# Fitting a minibinder to a short-chain dehydrogenase/reductase

The target is a short-chain dehydrogenase/reductase (SDR) from Pseudomonadota, possibly a single domain of the full protein. The site is a beta strand with helices on either side, and our 65-residue minibinder lays its first strand alongside it.

Target sequence: MAQKQVWIITGASRGLGVHLAKAALASGHTVVATGRDPKRVEAAIGPHADLISLALDITKPEDAEVVAASTISTVGHIDVLINNTGNFYAGFFEELSQEQMRRQIETLLFGPINVTRAVLPALRKQRSGRVITVSSTAGIVGGIDAVEAFEAKAKLLLDQANAHRALSCSLAHDE

Starting binder: DDDDDEEIYEFLPPLKKIFKEMKDDGKANGMFIYIYEVNDDDDDIEYIFKIDGDNVTLLKKEKIK

The predicted pose of the binder on its target:
Amino acid sequence: MAQKQVWIITGASRGLGVHLAKAALASGHTVVATGRDPKRVEAAIGPHADLISLALDITKPEDAEVVAASTISTVGHIDVLINNTGNFYAGFFEELSQEQMRRQIETLLFGPINVTRAVLPALRKQRSGRVITVSSTAGIVGGIDAVEAFEAKAKLLLDQANAHRALSCSLAHDE
Amino acid sequence: DDDDDEEIYEFLPPLKKIFKEMKDDGKANGMFIYIYEVNDDDDDIEYIFKIDGDNVTLLKKEKIK
């Protein structure tokens, strides 16, 4: 059995997120499972001594900060963040209104950025940990390889999280 | 290298089991995992895996400065 870890999982009230949470619990890890309604999160996963269900709207950076701080306060550290916010419906984007499209981008792109920016400082302080992004679908259909689209999304998320860190480090140096 | 890959595969077993169970009707086709690893030196590591049933393929492993 690998060393017991602390996992934060977003989008844990349905689908893949529930499966990820159950598998991590079965492996002996502590799981902070998140969604907009923590009661639905717990109901979907089932009660477990190592399960912590927290409310999180990933489109709100302040919610992500609270989840990260609460995890540190309650469990002491964070080993893994899994960004799992839902499937990207590339085949149906033409049927979406501009408002629906904007909401998808906020959730599927900016949401994971918010959560990663909230968690990454703790991983940097610990000098250990992993940020994981999972995808079950190609993001863009047509002439773009699914691997390239997935890699581009993941690198954008990481670059935005690192840009925040770099700015914080520069300001501290100048003081 | 093979030793580094063995450690990351120990981390992945829950994911492999999940994706194996989701293999029906092509749902697992193109399923990818991006891992950004923070470590105790200045070189972070990124990994990209493709998972398709029982197959886990490392597509990319790169140090990031």

Every structure here is a prediction, and every verdict on binding is computed from those models rather than measured. Each step makes several swaps in the incumbent, the best binder so far, so we can seldom credit any one of them.

## Step 1: G30->P + Y34->S + E46->F

Consider G30->P + Y34->S + E46->F. Relative to the starting binder, predicted affinity rises. On the binder's second strand, E46 sits near the target's like-charged E151, whereas F46 lies against target A154, K155 and L158. Trading repulsion for hydrophobic packing plausibly helps. On the first strand, S34 keeps the tyrosine's backbone hydrogen bond to target T133 and its contact with F150, but gives up A154. P30, in a loop, makes no lasting contact. This becomes the incumbent.

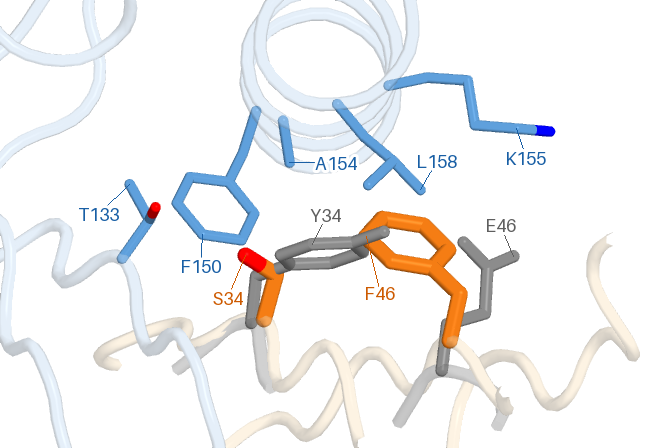
Y34->S and E46->F beside target T133, F150, A154, K155 and L158, with old side chains gray, new ones orange and target residues blue. These views use one predicted model apiece and draw its polar contacts as dashes; some don't hold up in repeat predictions, and the text doesn't count them.

## Step 2: F11->K + K27->L + E37->D

Swap in F11->K + K27->L + E37->D and the model gives a stronger binder. F11, in the first helix, covers target W7, V80, R130 and I132, while lysine only grazes R130. However, binder L12 now reaches target I132 and binder P14 reaches W7, so removing the ring may let its neighbors settle in. D37 preserves the salt bridge to target R130, and loop position 27 stays off the interface. All three swaps carry forward.

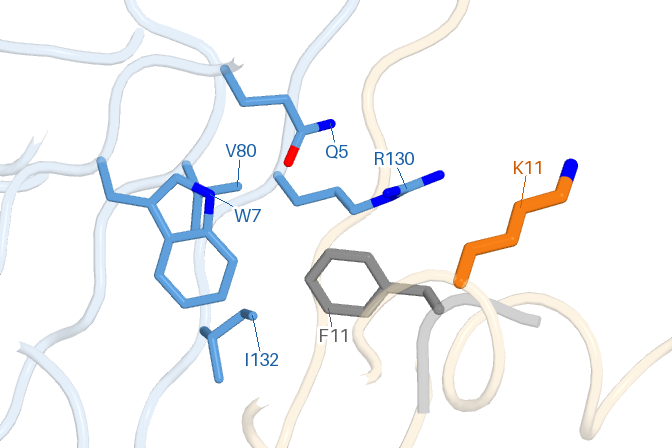
F11->K with target Q5, W7, V80, R130 and I132.

## Step 3: P14->K + N39->R + F46->L

There is reason to expect that P14->K + N39->R + F46->L weakens binding. P14, in the second helix, nestles against target W7, A23 and A24, and lysine leaves that nonpolar patch for S27 and H29. L46 keeps only target L158 of the phenylalanine's partners, and loop position 39 stays marginal. Lost hydrophobic packing is the likely cost, and the incumbent stands.

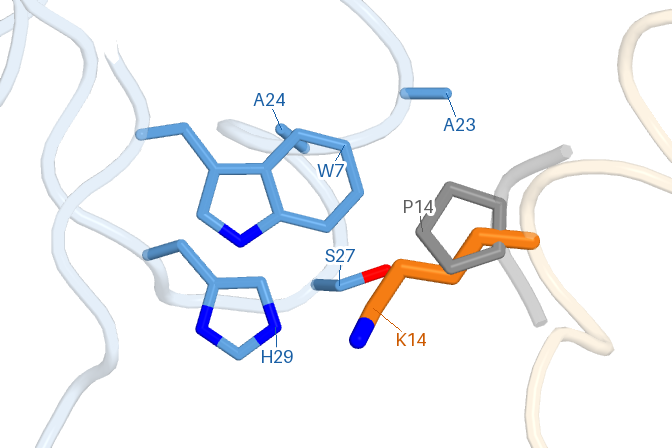
P14->K with target W7, A23, A24, S27 and H29.

## Step 4: M22->L + M31->L + N39->Y

In this binder, M22->L + M31->L + N39->Y sharply reduces predicted binding. The local contacts don't explain it. L22, in the second helix, touches target L16 as methionine does, L31 on the first strand picks up target S136, and Y39 merely brushes target R127. Binder L12 does let go of target I132, which may contribute. We keep the incumbent.

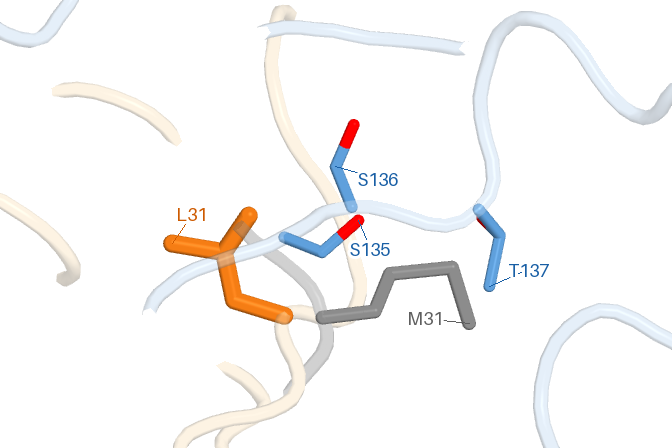
M31->L with target S135, S136 and T137.

## Step 5: I18->F + I35->V + F46->Y

Take I18->F + I35->V + F46->Y. Computed affinity falls below the incumbent's. In the second helix, I18 fits against target H19, L20 and A23, and the larger ring trades A23 for L16. On the first strand, the shorter V35 holds target I132 but loses R130, while Y46 loses target K155. These modest changes of fit may add up, and none is kept.

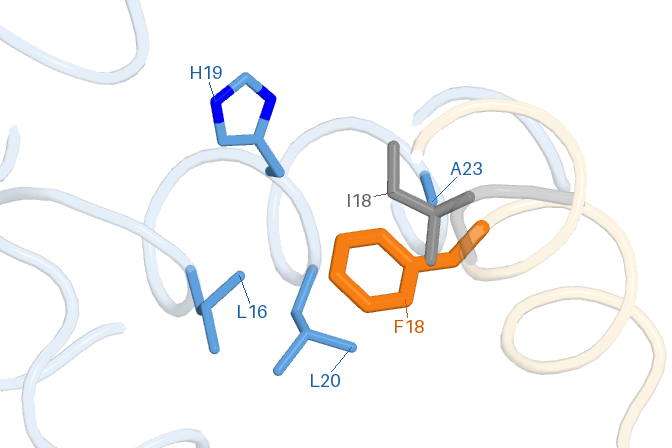
I18->F with target L16, H19, L20 and A23.

## Step 6: I33->K + N39->S + F46->N

With I33->K + N39->S + F46->N, we end up with a far weaker binder by prediction. The model cannot place it reliably, so there are no new contacts to read. In the incumbent, I33 rests on target V134 and F46 on the helix carrying target L158. Putting a charge at one and an amide at the other probably undermines hydrophobic packing on both sides of the paired strands. The incumbent stays.

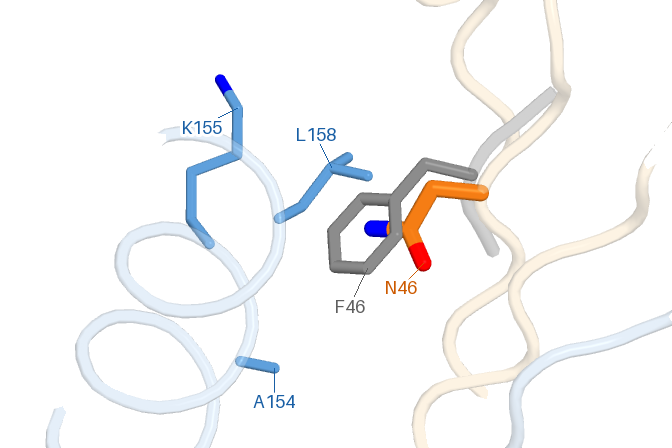
F46->N with target A154, K155 and L158, the variant laid onto the earlier design's pose.

## Step 7: F32->L + I33->V + Y36->L

We can expect F32->L + I33->V + Y36->L to strengthen binding. All three first-strand side chains shrink but stay hydrophobic. L32 keeps its backbone bond to target S135 and its packing on V147 and F150, exchanging A146 for T137. V33 still meets target V134. L36 retains the backbone bond to target V131 and contact with L158, though it loses L120 and the hydrogen bond to R124.

Meanwhile, binder L15 gains target W7, binder F19 gains V134, and binder N29 hydrogen-bonds to T137. My reading is that a slimmer strand lets the rest of the binder seat better. This is the new incumbent.

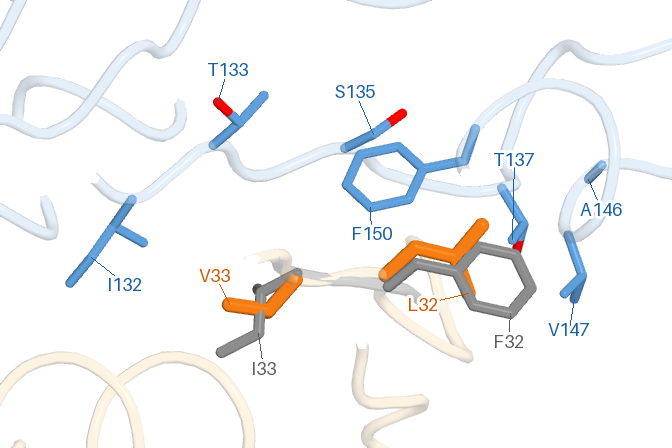
F32->L and I33->V with target I132, T133, S135, T137, A146, V147 and F150.

## Step 8: K11->F + F19->Y + N39->R

Here K11->F + F19->Y + N39->R greatly reduces modelled binding. The restored F11 reaches target W7 and I132, but binder L12 loses both and binder P14 loses W7, roughly reversing step 2. In the second helix, F19 packs against target L16 and V134, whereas tyrosine holds neither, perhaps because its hydroxyl is unwelcome there. R39 remains peripheral. We stay with the incumbent.

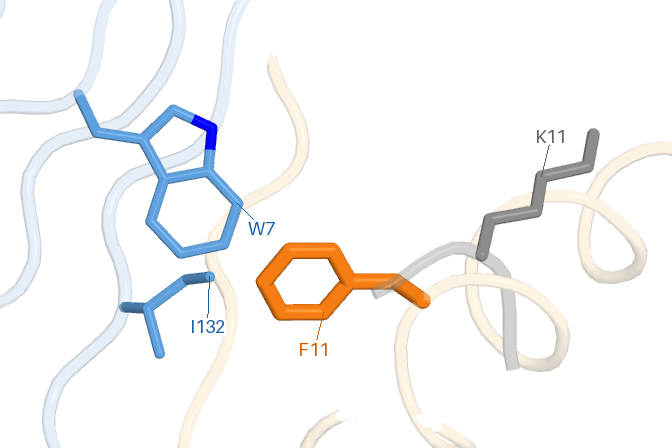
K11->F with target W7 and I132.

## Step 9: K11->F + P13->E + F19->Y

Now consider K11->F + P13->E + F19->Y. Predicted affinity drops far below the incumbent's. Position 13, in the second helix, has no stable target contact as either residue. Again F11 takes target W7 and I132 from its neighbors, and Y19 disengages. The repeat points to the two shared swaps, though it cannot separate them. Nothing carries forward.

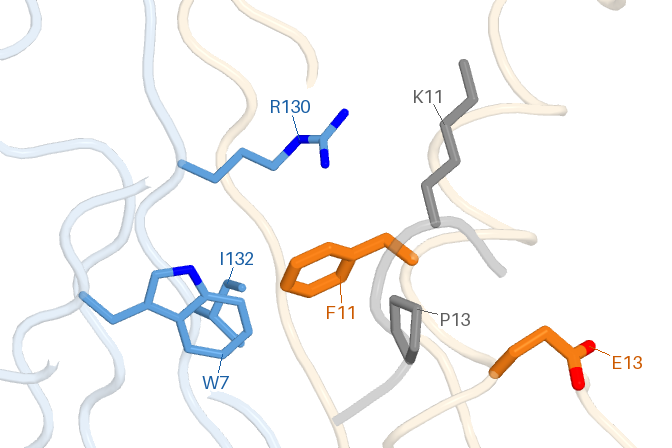
K11->F and P13->E with target W7, R130 and I132.

## Step 10: A28->I + D40->P + F46->L

Swap in A28->I + D40->P + F46->L and the design is predicted to bind about like the incumbent. In the loops, I28 loses alanine's faint contact with target S136 and A138, while P40 gives up the backbone-to-backbone bond with target R127 but keeps another hydrogen bond and packs against it. L46 holds target L158 without A154. Leucine thus seems tolerable here, which shifts suspicion in step 3 toward the other swaps. The incumbent remains.

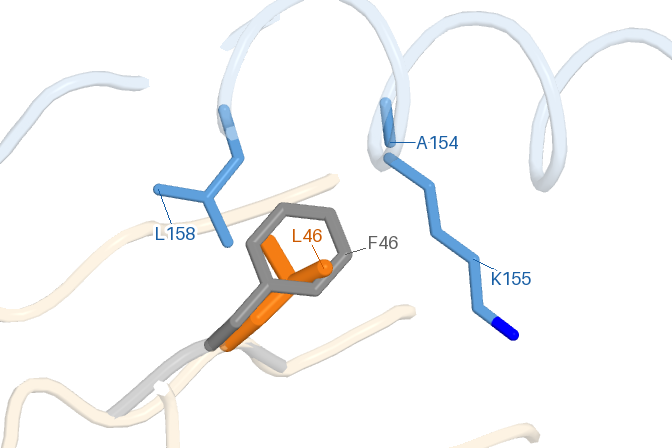
F46->L with target A154, K155 and L158.

## Step 11: I18->Y + I35->F + N39->D

The expectation for I18->Y + I35->F + N39->D is much weaker binding. Like the phenylalanine of step 5, Y18 exchanges target A23 for L16. F35 keeps target I132 but loses R130, and D39 stays at the margin. Binder F19 also comes off target V134, and binder N29 loses its bond to T137. The two new rings may be too bulky for this face, and we keep the incumbent.

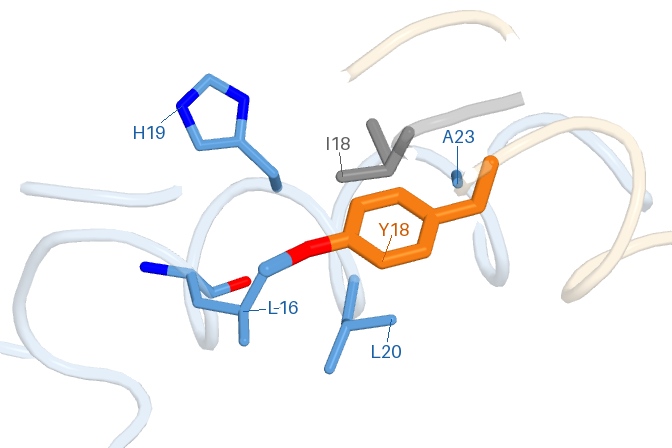
I18->Y with target L16, H19, L20 and A23.

## Step 12: A28->F + L36->K + F46->R

In the model, A28->F + L36->K + F46->R cuts binding severely. K36 keeps the backbone bond to target V131, but loses L158 and brings a positive charge near R124. R46 abandons target A154 and L158. F28 gains target S136, yet the whole binder shifts, and its N29 and P30 lose bonds to target T137. Charging two hydrophobic positions is the likeliest cause. The incumbent is unchanged.

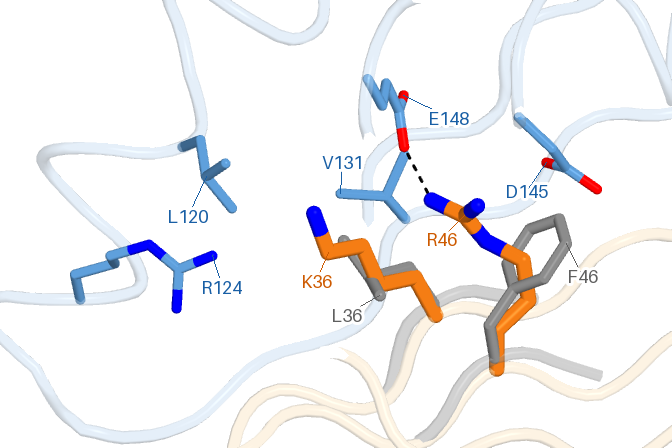
L36->K and F46->R with target L120, R124, V131, D145 and E148, the old binder laid onto the new pose.

## Step 13: M31->L + N39->R + K65->N

Next comes M31->L + N39->R + K65->N. Against the incumbent, predicted affinity is lower. M31 spans target S135 and S136, while branched leucine reaches only S136. Position 39 hardly engages, and the binder's last residue makes no persistent contact either way. Binder L12, L15 and F19 lose target W7, L20 and L16 respectively, suggesting a disturbed fit without a clear cause. These swaps are dropped.

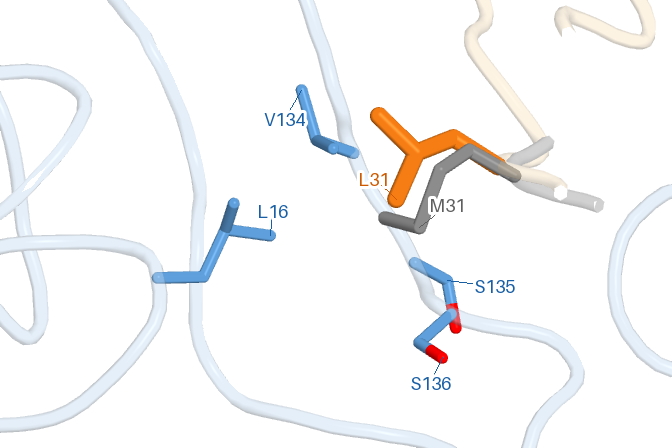
M31->L with target L16, V134, S135 and S136.

## Step 14: P14->R + D40->E + L59->R

Introduce P14->R + D40->E + L59->R and the modelled binder becomes far weaker. R14 hydrogen-bonds to target S27 but vacates W7, A23 and A24, much as lysine does, and binder L12 and L15 lose W7 too. E40 preserves the bonds to target R127. On the third strand, R59 keeps leucine's contact with target V147 and adds a salt bridge to E151. The new polar contacts apparently cannot repay the lost packing, so the incumbent holds.

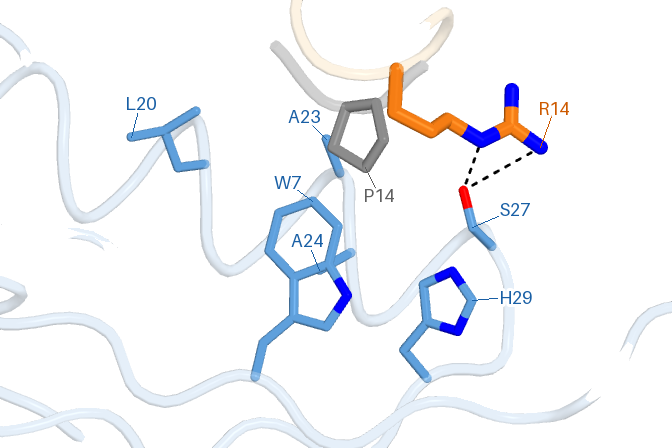
P14->R with target W7, L20, A23, A24, S27 and H29.

## Step 15: D37->N + V38->I + E62->Y

We expect D37->N + V38->I + E62->Y to leave binding about the same. N37 gives up the salt bridge to target R130, and Y62 on the third strand gives up the one to target K155. I38, on the first strand, keeps its backbone bond to target G129 and extends its packing from L123 and S128 to R127 and G129. Either those bridges add little or the extra packing offsets them. We retain the incumbent.

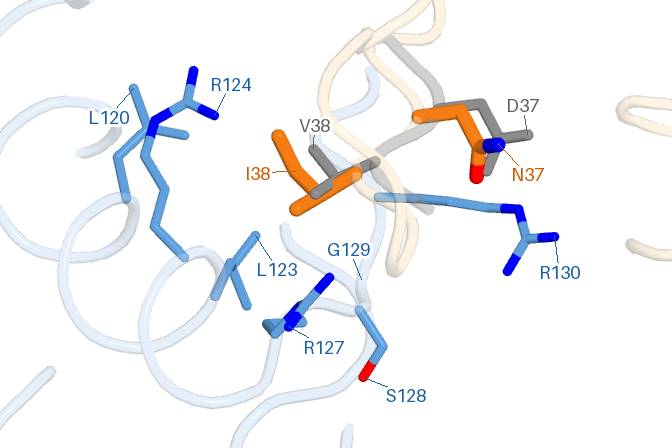
V38->I and D37->N with target L120, L123, R124, R127, S128, G129 and R130.

## Step 16: L12->N + N29->S + I35->F

In this design, L12->N + N29->S + I35->F lowers predicted binding substantially. L12, in the loop between the helices, covers target W7 and I132, and polar asparagine turns to R130 instead. S29 lacks the hydrogen bond to target T137. F35 keeps both of isoleucine's partners, but binder P14 lifts off target A23 and A24. Uncovering this hydrophobic surface probably matters, and the incumbent stays.

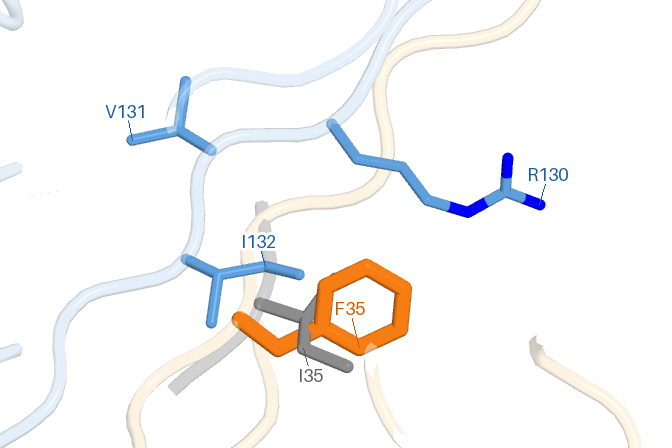
I35->F with target R130, V131 and I132.

## Step 17: F19->L + N29->D + E62->P

Consider F19->L + N29->D + E62->P. Computed affinity ends up far below the incumbent's. L19 loses target V134 and only skims L16, while D29 trades the bond to target T137 for contact with A138. P62 forfeits the salt bridge to target K155 and, lacking a backbone NH, may distort its own strand. Binder L12 also leaves target W7 and I132. Any of these could contribute, and none is adopted.

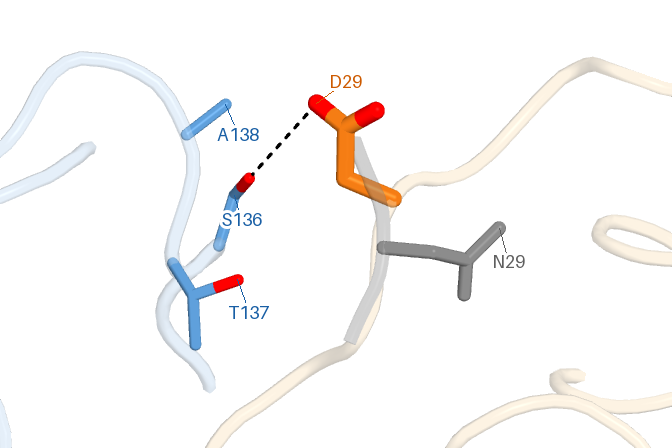
N29->D with target S136, T137 and A138.

## Step 18: N29->V + L32->I + S34->Y

Swap in N29->V + L32->I + S34->Y and the prediction is a weaker binder. Y34 packs broadly on target T133, F150, K153, A154 and L157 and hydrogen-bonds to the F150 backbone. Yet binder F19 and V33 lose target V134, and binder I35 loses R130. I32 also drops target V147, and V29 replaces the bond to T137 with packing. The ring may gain on one face at the other's expense. The incumbent stands.

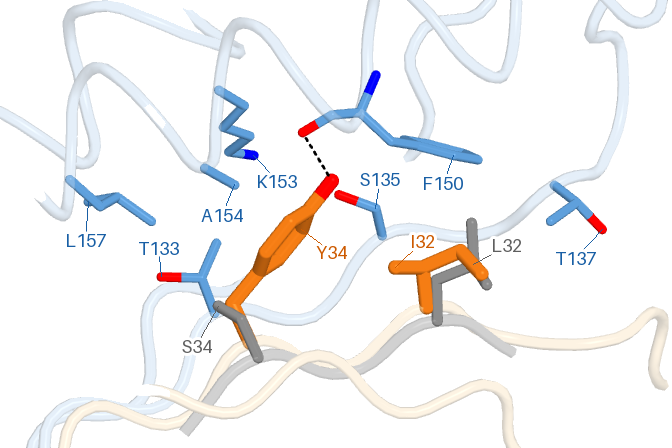
S34->Y and L32->I with target T133, S135, T137, F150, K153, A154 and L157.

## The final design and what the target wants

The best design is the one from step 7, carrying the swaps of steps 1, 2 and 7. It is predicted to bind far better than the start, with a confidently modelled interface.

Final binder: DDDDDEEIYEKLPPLKKIFKEMKDDGLANPMLVSILDVNDDDDDIFYIFKIDGDNVTLLKKEKIK

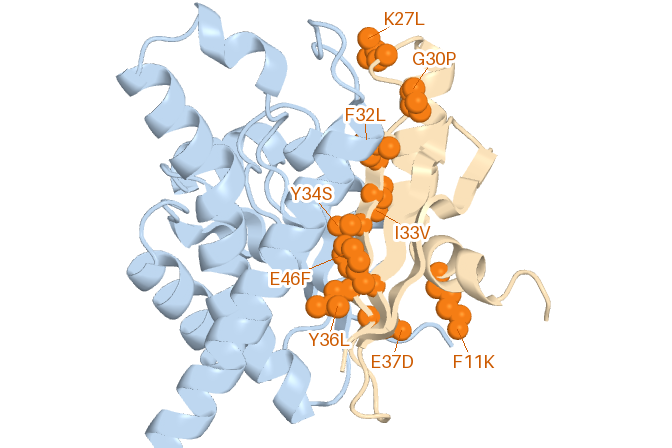
The whole final complex, with the target pale blue, the binder pale orange and side chains that differ from the start as orange spheres.

The predictions favor a binder strand whose positions 32, 34, 36 and 38 pair through the backbone with target S135, T133, V131 and G129. Binder N29 and P30 secure one end at target T137, and binder D40 the other at R127. Modest side chains suit this strand: leucine at 32 and 36, valine at 33, serine at 34 and isoleucine at 35, with methionine retained at 31.

On one face, the models favor nonpolar cover for target W7, L16, L20, A23, I132 and V134, supplied by binder L12, P14, L15, I18 and F19. On the other, they favor a hydrophobe at binder 46, phenylalanine or perhaps leucine, against target L158. The salt bridges from binder 37 and 62 look more negotiable, and position 39 offers little contact with any residue tried.

The changes to avoid, bearing in mind that each was tested in company, are charged or polar residues at binder 12, 14, 33, 36 and 46, replacement of F19, and aromatic rings at 11, 18, 34 and 35. Here the predictions favor side chains that let their neighbors pack over those that collect the most contacts themselves.